User: The target is an archaeal Rieske domain-containing protein: MSQERATGPQEIKVAEPNEIMDGGSKIIQVQGRNIALFRVKDQYFAISNNCLHRGGPLGEGEVRNYEVTCPWHGWKYNLLDGSFSLIPTLKVKTYPVKVEPEGIFIEA
The starting binder is a nanobody: EVQLVESGGGLVQAGGSLRLFCAASGFTPDYPIMAWLRQAPGKRREWVALIFDDGRIYYADSVKDRFTISRDNAKNTVSLQMNSLKPEDTAIYFCARVSRSNRLLWGQGTQVTVSS

Backbone model:
């Protein structure tokens, strides 16, 4: 029977294989969530696209050493755990990423 | 550059209250985050409370419902009302701020001692 309101994680295809260049990113809307997907040295990271400061688009930010810099006010986040560099207890949400021959999937 | 100065610390009996204040010296631009941390003897420094310039507030679980952070943007101050104090609250309390230039600024700290 239908459970349309179930909120458990789902694997959702968000990119084709190699669609995202190394060092590149893609901003995705998934079930009303604004998510930034990054590729760094063939690893993929997915975090909320909304900077904790004013909601700036993290997926448009520069990535250096697994750290993304928000283009609006320069707040920096660790791509692995979503932590804000100056106050690591503040974090953006992260999403597990699975890489398959068919594409890149997010558990959301 | 800007220096942060804490005040209001001291000795208080368990169950009592204290109010800490933090002011900035010199030119004082707006700060996205103002915060309080503490460090007890032999322990790691921990975040106690923080408040964003839009009013969002976060507390450590250990102080929730007993401590209240507030900021006065016009005076560029932050305060920490500490009620129902316990001996475990004994620590040096530091104010901190995130500046518009993405720097974390710290005060020198004020001692709070809670006796049983």
């Amino acid at each position: 029977m239908s459970q349309e309101r179930a909120t458990g994680p789902q694997e959702i295809k968000v990119a084709e294989p190699n669609e995202i260049m190394d060092g590149g990113s893609k901003i995705i809307q998934v079930q009303g969530r604004n998510i930034a997907l990054f590729r760094v040295k063939d690893q993929y990271f997915a975090i909320s696209n909304n900077c904790l400061h004013r909601g700036g688009p993290l997926g448009e930010g520069e990535v250096r050493n697994y750290e993304v810099t928000c283009p609006w006010h320069g707040w920096k986040y660790n791509l692995l755990d979503g932590s804000f560099s100056l106050i690591p207890t503040l974090k953006v949400k992260t999403y597990p990423v699975k890489v398959e021959p068919e594409g890149i999937f997010i558990e959301a | 550059e800007v220096q942060l100065v804490e005040s209001g610390g001291g000795l208080v009996q368990a169950g009592g209250s204290l109010r800490l204040f933090c002011a900035a010296s010199g030119f004082t631009p707006d700060y996205p985050i103002m915060a309080w941390l503490r460090q007890a003897p032999g322990k790691r420094r921990e975040w106690v409370a923080l408040i964003f310039d839009d009013g969002r507030i976060y507390y450590a679980d250990s102080v929730k419902d007993r401590f209240t952070i507030s900021r006065d943007n016009a005076k560029n101050t932050v305060s920490l009302q500490m009620n129902s104090l316990k001996p475990e609250d004994t620590a040096i309390y530091f104010c901190a701020r995130v500046s518009r230039s993405n720097r974390l600024l710290w005060g020198q700290g004020t001692q709070v001692t809670v006796s049983s």
Where do they meet?

Reply: The target's site spans the strand residues G74 and W75, the polar loop residues H53, R54 and H73, and a largely hydrophobic loop stretch from F84 to L90. Nanobody numbering is sequential along the chain. All structures and binding effects here are predicted, not measured. Each step is compared with the reference, the best design so far.

User: What does V98P do in the binder's CDR3?

Reply: Predicted affinity falls sharply. V98 rests against target L86 and I87, and the proline variant has no reliable placement. Proline restricts the backbone and removes its NH, which may distort the loop.

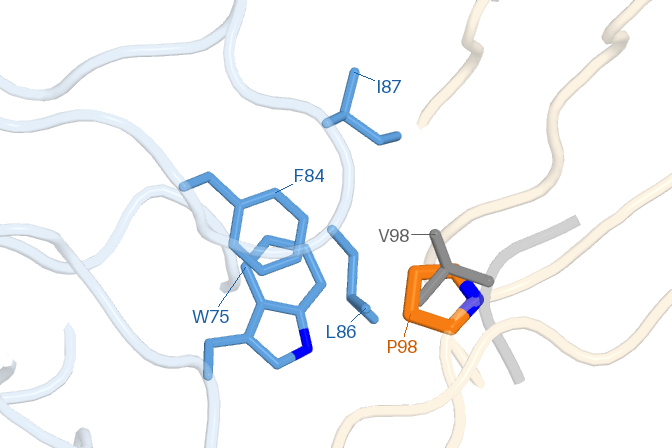
V98P near target W75, F84, L86 and I87, with the old side chain gray, the new one orange and target residues blue. Throughout, dashed lines are the polar contacts of just the one model drawn; some don't hold up in repeat predictions, and the text doesn't count them.

User: How about L50W, D53E and R56T in CDR2?

Reply: The trio is predicted to be very harmful. In the reference, L50 touches target L90, D53 forms a salt bridge with target R54, and R56 hydrogen-bonds to the backbone of target L52 and H53. The variant's position is uncertain. Tryptophan's bulk or threonine's short reach could be responsible.

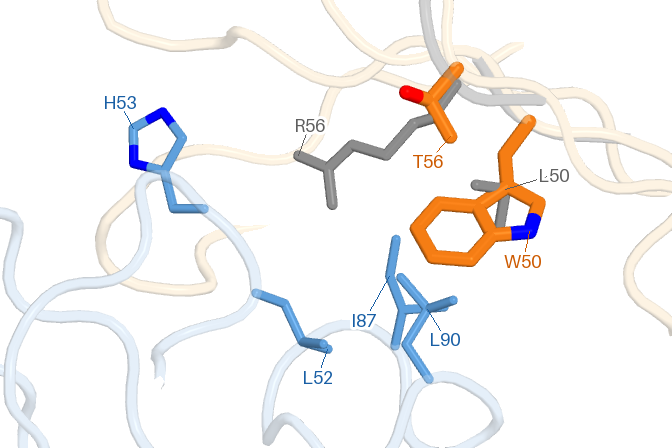
L50W and R56T, laid onto the earlier pose, near target L52, H53, I87 and L90.

User: And R100D with S101W in CDR3?

Reply: The modelled interface improves, and this becomes the reference. Neither old residue has a lasting contact. D100 now hydrogen-bonds to target H53, pairs with target R54 and makes a backbone hydrogen bond to target W75, while W101 lies against target H73. An acid plausibly suits the neighborhood of R54 better than another arginine, though the two changes share the credit.

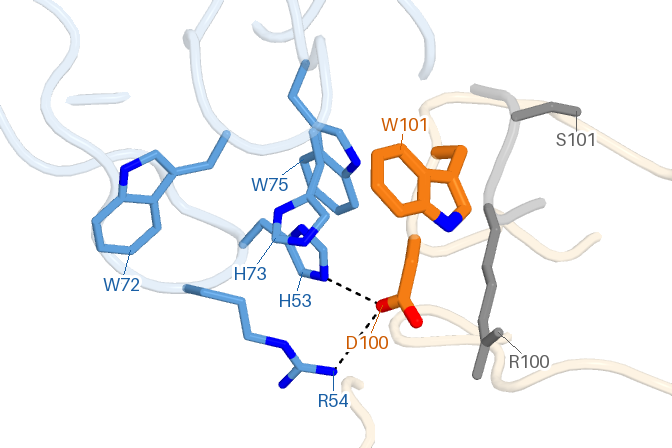
R100D and S101W near target H53, R54, H73 and W75.

User: What follows from P32W in CDR1, with F52I and D100Y?

Reply: By the model, this design is much less likely to bind, and no dependable pose emerges. The changes replace P32, which touches target H53 and W75, F52, which touches target L90, and D100, whose charge complements target R54. Any of them could matter.

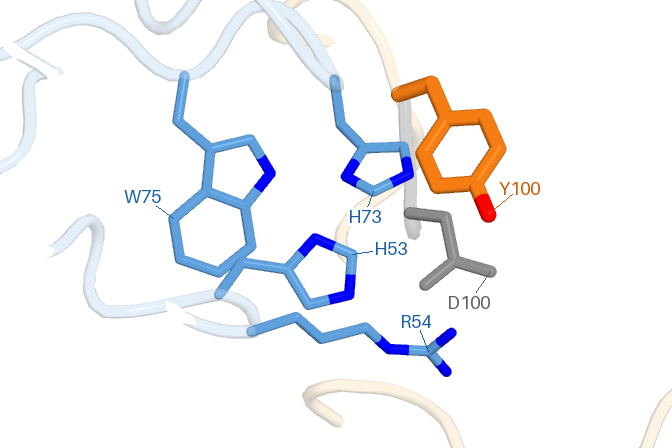
D100Y near target H53, R54, H73 and W75.

User: What about D53G, V98L and S99E?

Reply: The binder is predicted to bind far more weakly. Glycine gives up D53's salt bridge to target R54. V98 by now touches target W75, F84, L86 and I87, whereas leucine keeps only W75 and I87, suggesting that shape matters as well as hydrophobicity. E99, like the serine before it, only grazes target W75.

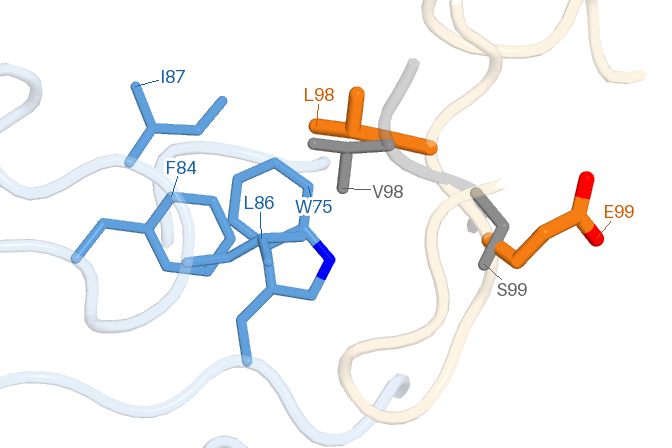
V98L and S99E near target W75, F84, L86 and I87.

User: What happens with L50R alone?

Reply: Predicted affinity drops steeply. L50 sits against target I87 and L90, and the arginine variant cannot be placed with confidence. A long, charged side chain probably fits poorly between these hydrophobic residues.

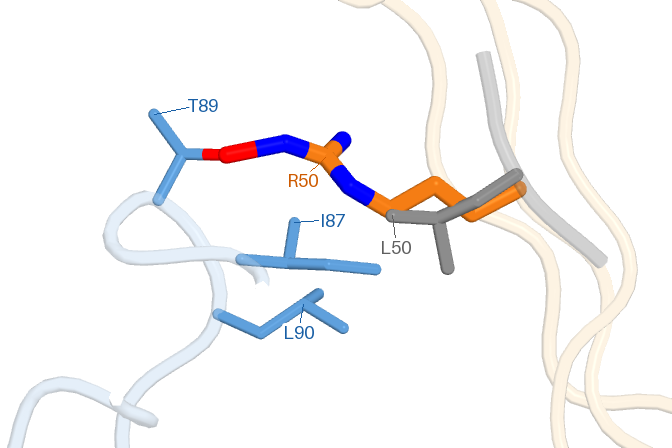
L50R near target I87, T89 and L90.

User: How do D53Y, D100Y and N102S fare?

Reply: The modelled interface deteriorates badly. Y100 touches target H53 and H73 and hydrogen-bonds to the latter, but both salt bridges to target R54 disappear, a plausible cost. S102 keeps contact with target W75 while losing asparagine's contacts with target G74 and L86.

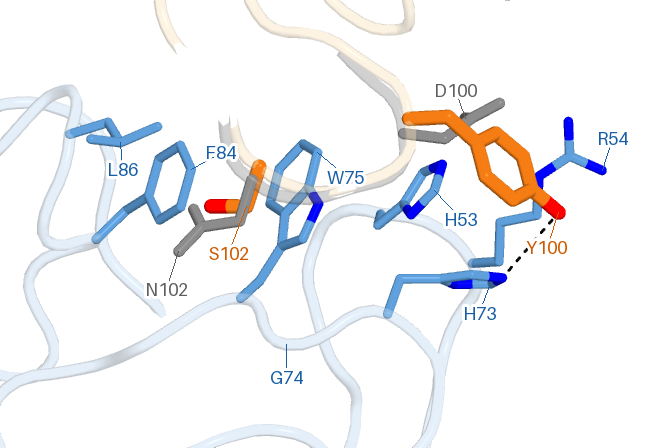
N102S and D100Y near target H53, R54, H73, G74 and W75.

User: And N102A by itself?

Reply: This change is predicted to be helpful, and it is carried forward. Alanine gives up a hydrogen bond to the target's G74 backbone and touches target W75 and F84. A methyl group may suit these rings better than an amide that must shed water, although the contacts alone do not explain the gain.

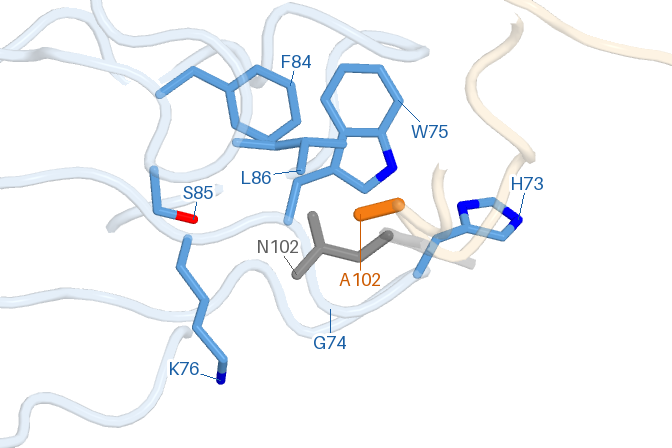
N102A near target G74, W75, F84 and L86.

User: What do R56K and Y58A do in CDR2?

Reply: They make the design far less likely to bind, by the model. K56 keeps arginine's hydrogen bond to the target's L52 backbone and adds one to target H53. However, A58 loses tyrosine's contact with target L90, and binder F52 leaves that residue too. Uncovering L90 may be the larger problem.

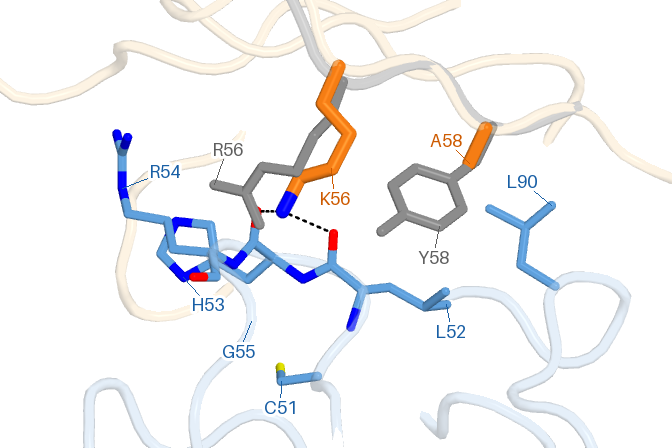
R56K and Y58A, with the old binder laid onto the new pose, near target L52, H53 and L90.

User: What about L50F and Y58F, plus L104W in CDR3?

Reply: Predicted affinity falls. F50 still touches target I87 and L90, F58 still touches target L90, and W104 adds target I87 to leucine's contact with target L86. Nothing in these contacts accounts for the decline, though the larger rings at 50 and 104 may fit less comfortably.

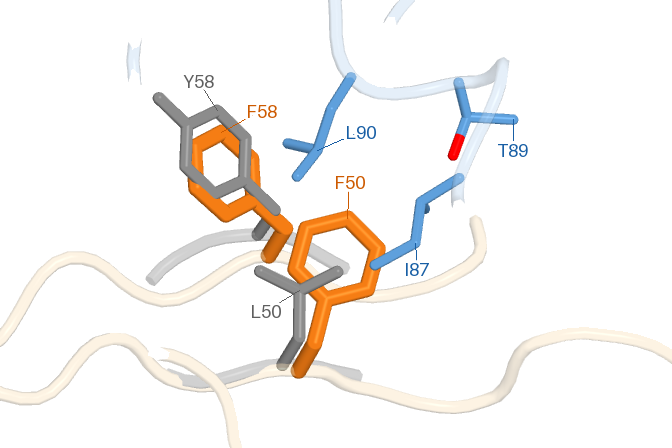
L50F and Y58F near target I87, T89 and L90.

User: How does the step with I33L, L50P and Y58K go?

Reply: The design is predicted to bind more tightly and becomes the reference. In CDR1, I33 touches only target W75, whereas L33 also reaches target F84, I87 and L90. P50 keeps the contacts with target I87 and L90, and K58 still meets L90, presumably through its hydrocarbon stem. Smaller proline may let the surfaces settle together, but this step isolates no single change.

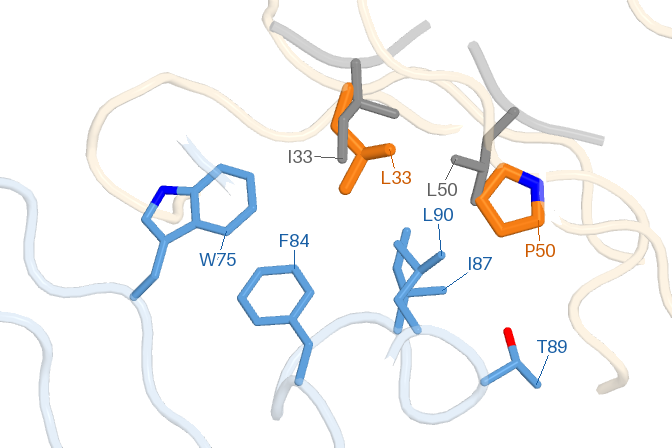
I33L and L50P near target W75, F84, I87 and L90.

User: And L33F, S99G and D100E?

Reply: Together they are predicted to be severely harmful, leaving the pose unresolved. Phenylalanine may crowd the hydrophobic hollow that L33 occupies, and glycine may loosen CDR3. Glutamate keeps D100's charge, but its extra length could upset the hydrogen bond to target H53.

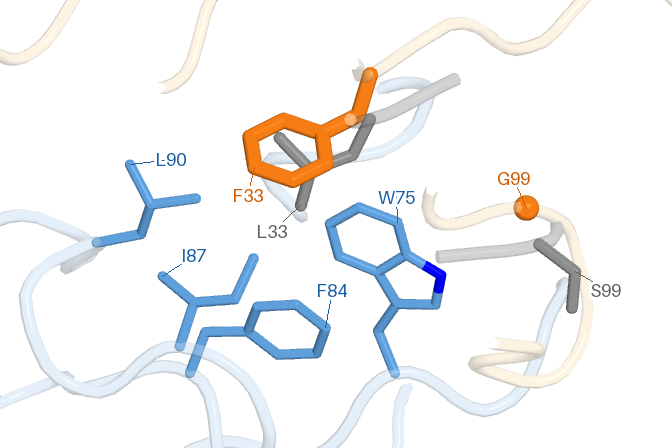
L33F and S99G near target W75, F84, I87 and L90.

User: What does V98Y do?

Reply: Predicted affinity plunges, and the model finds no convincing arrangement. Valine nestles among target W75, F84, L86 and I87, where tyrosine is probably too large.

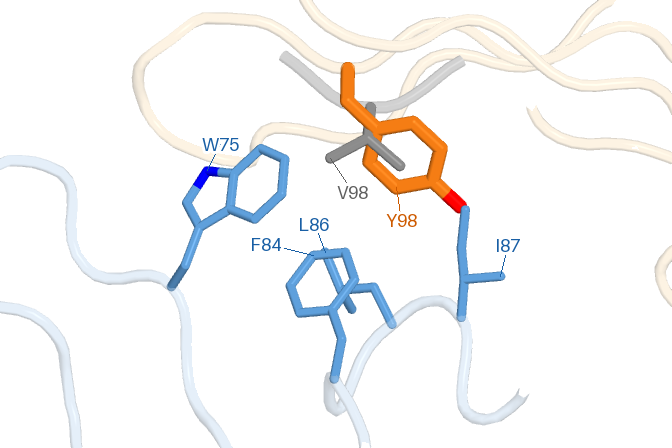
V98Y near target W75, F84, L86 and I87.

User: How about R56Y with A102S?

Reply: The modelled interface deteriorates. Y56 loses the hydrogen bond to the target's L52 backbone and merely brushes target L90. S102 still touches target W75, but brings a hydroxyl to a nonpolar surface. Either could contribute.

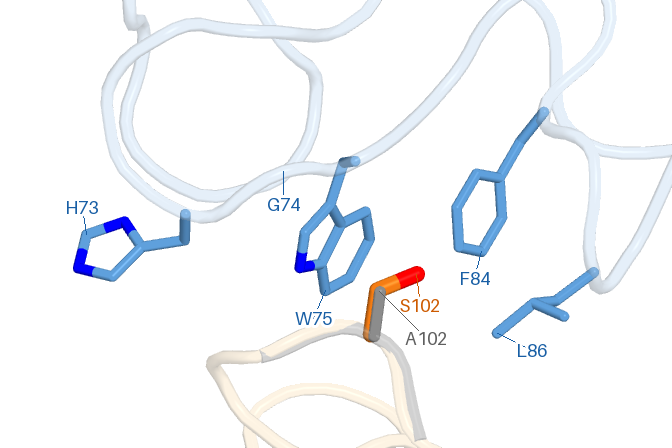
A102S near target G74, W75, F84 and L86.

User: What if L33I restores the original residue?

Reply: Predicted affinity is about unchanged, so the reference keeps leucine. Isoleucine loses target L90 but retains target W75, F84 and I87. This suggests that the earlier three-change gain owes more to P50, K58 or both than to L33.

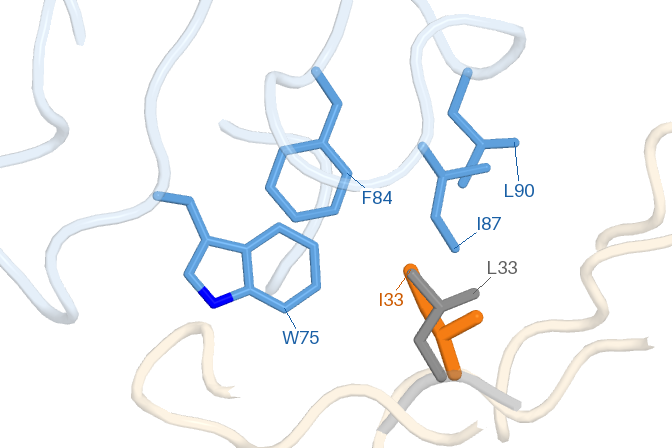
L33I near target W75, F84, I87 and L90.

User: And W101H?

Reply: It is predicted to be harmless, with no real gain, and the reference stands. Histidine lies against target H73 just as tryptophan does, so a smaller ring seems sufficient.

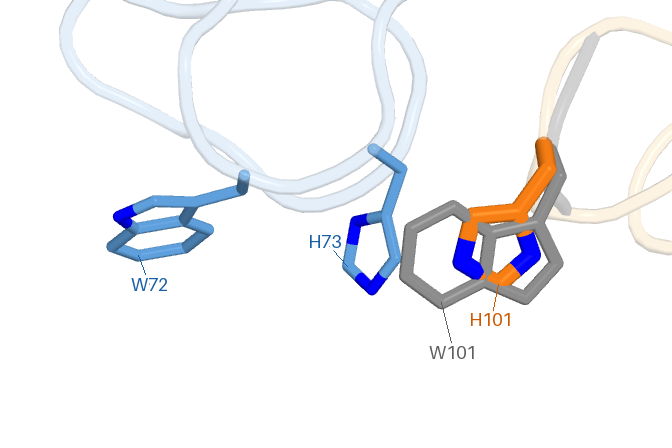
W101H near target W72 and H73.

User: Which design is best overall?

Reply: The one carrying I33L, L50P, Y58K, R100D, S101W and N102A. It is predicted to bind far more tightly than the start, with a confidently modelled interface.
Its sequence is: EVQLVESGGGLVQAGGSLRLFCAASGFTPDYPLMAWLRQAPGKRREWVAPIFDDGRIKYADSVKDRFTISRDNAKNTVSLQMNSLKPEDTAIYFCARVSDWARLLWGQGTQVTVSS

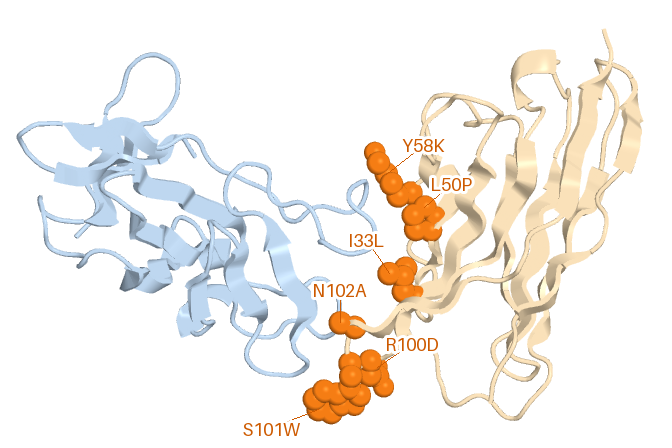
The final complex, with the target pale blue, the binder pale orange and side chains that differ from the start as orange spheres.

User: What does this target want from a binder?

Reply: The predictions favor compact, nonpolar side chains against target W75, F84, L86, I87 and L90. On the binder, that means valine at 98, leucine or isoleucine at 33, alanine at 102 and proline at 50, with framework W47, F52 and L104 around them. Position 58 appears to need enough length to reach target L90.

At the polar edge, they favor aspartate at binder position 53 for target R54 and at 100 for target H53, a hydrogen-bond donor such as arginine at 56 for the target's L52 backbone, and tryptophan or histidine at 101 against target H73.

The clearest changes to avoid are proline or tyrosine at 98 and arginine at 50, each predicted to be very harmful alone. Large rings at 32, 33 or 50 and replacement of either aspartate also look unfavorable, though that evidence comes only from combined changes.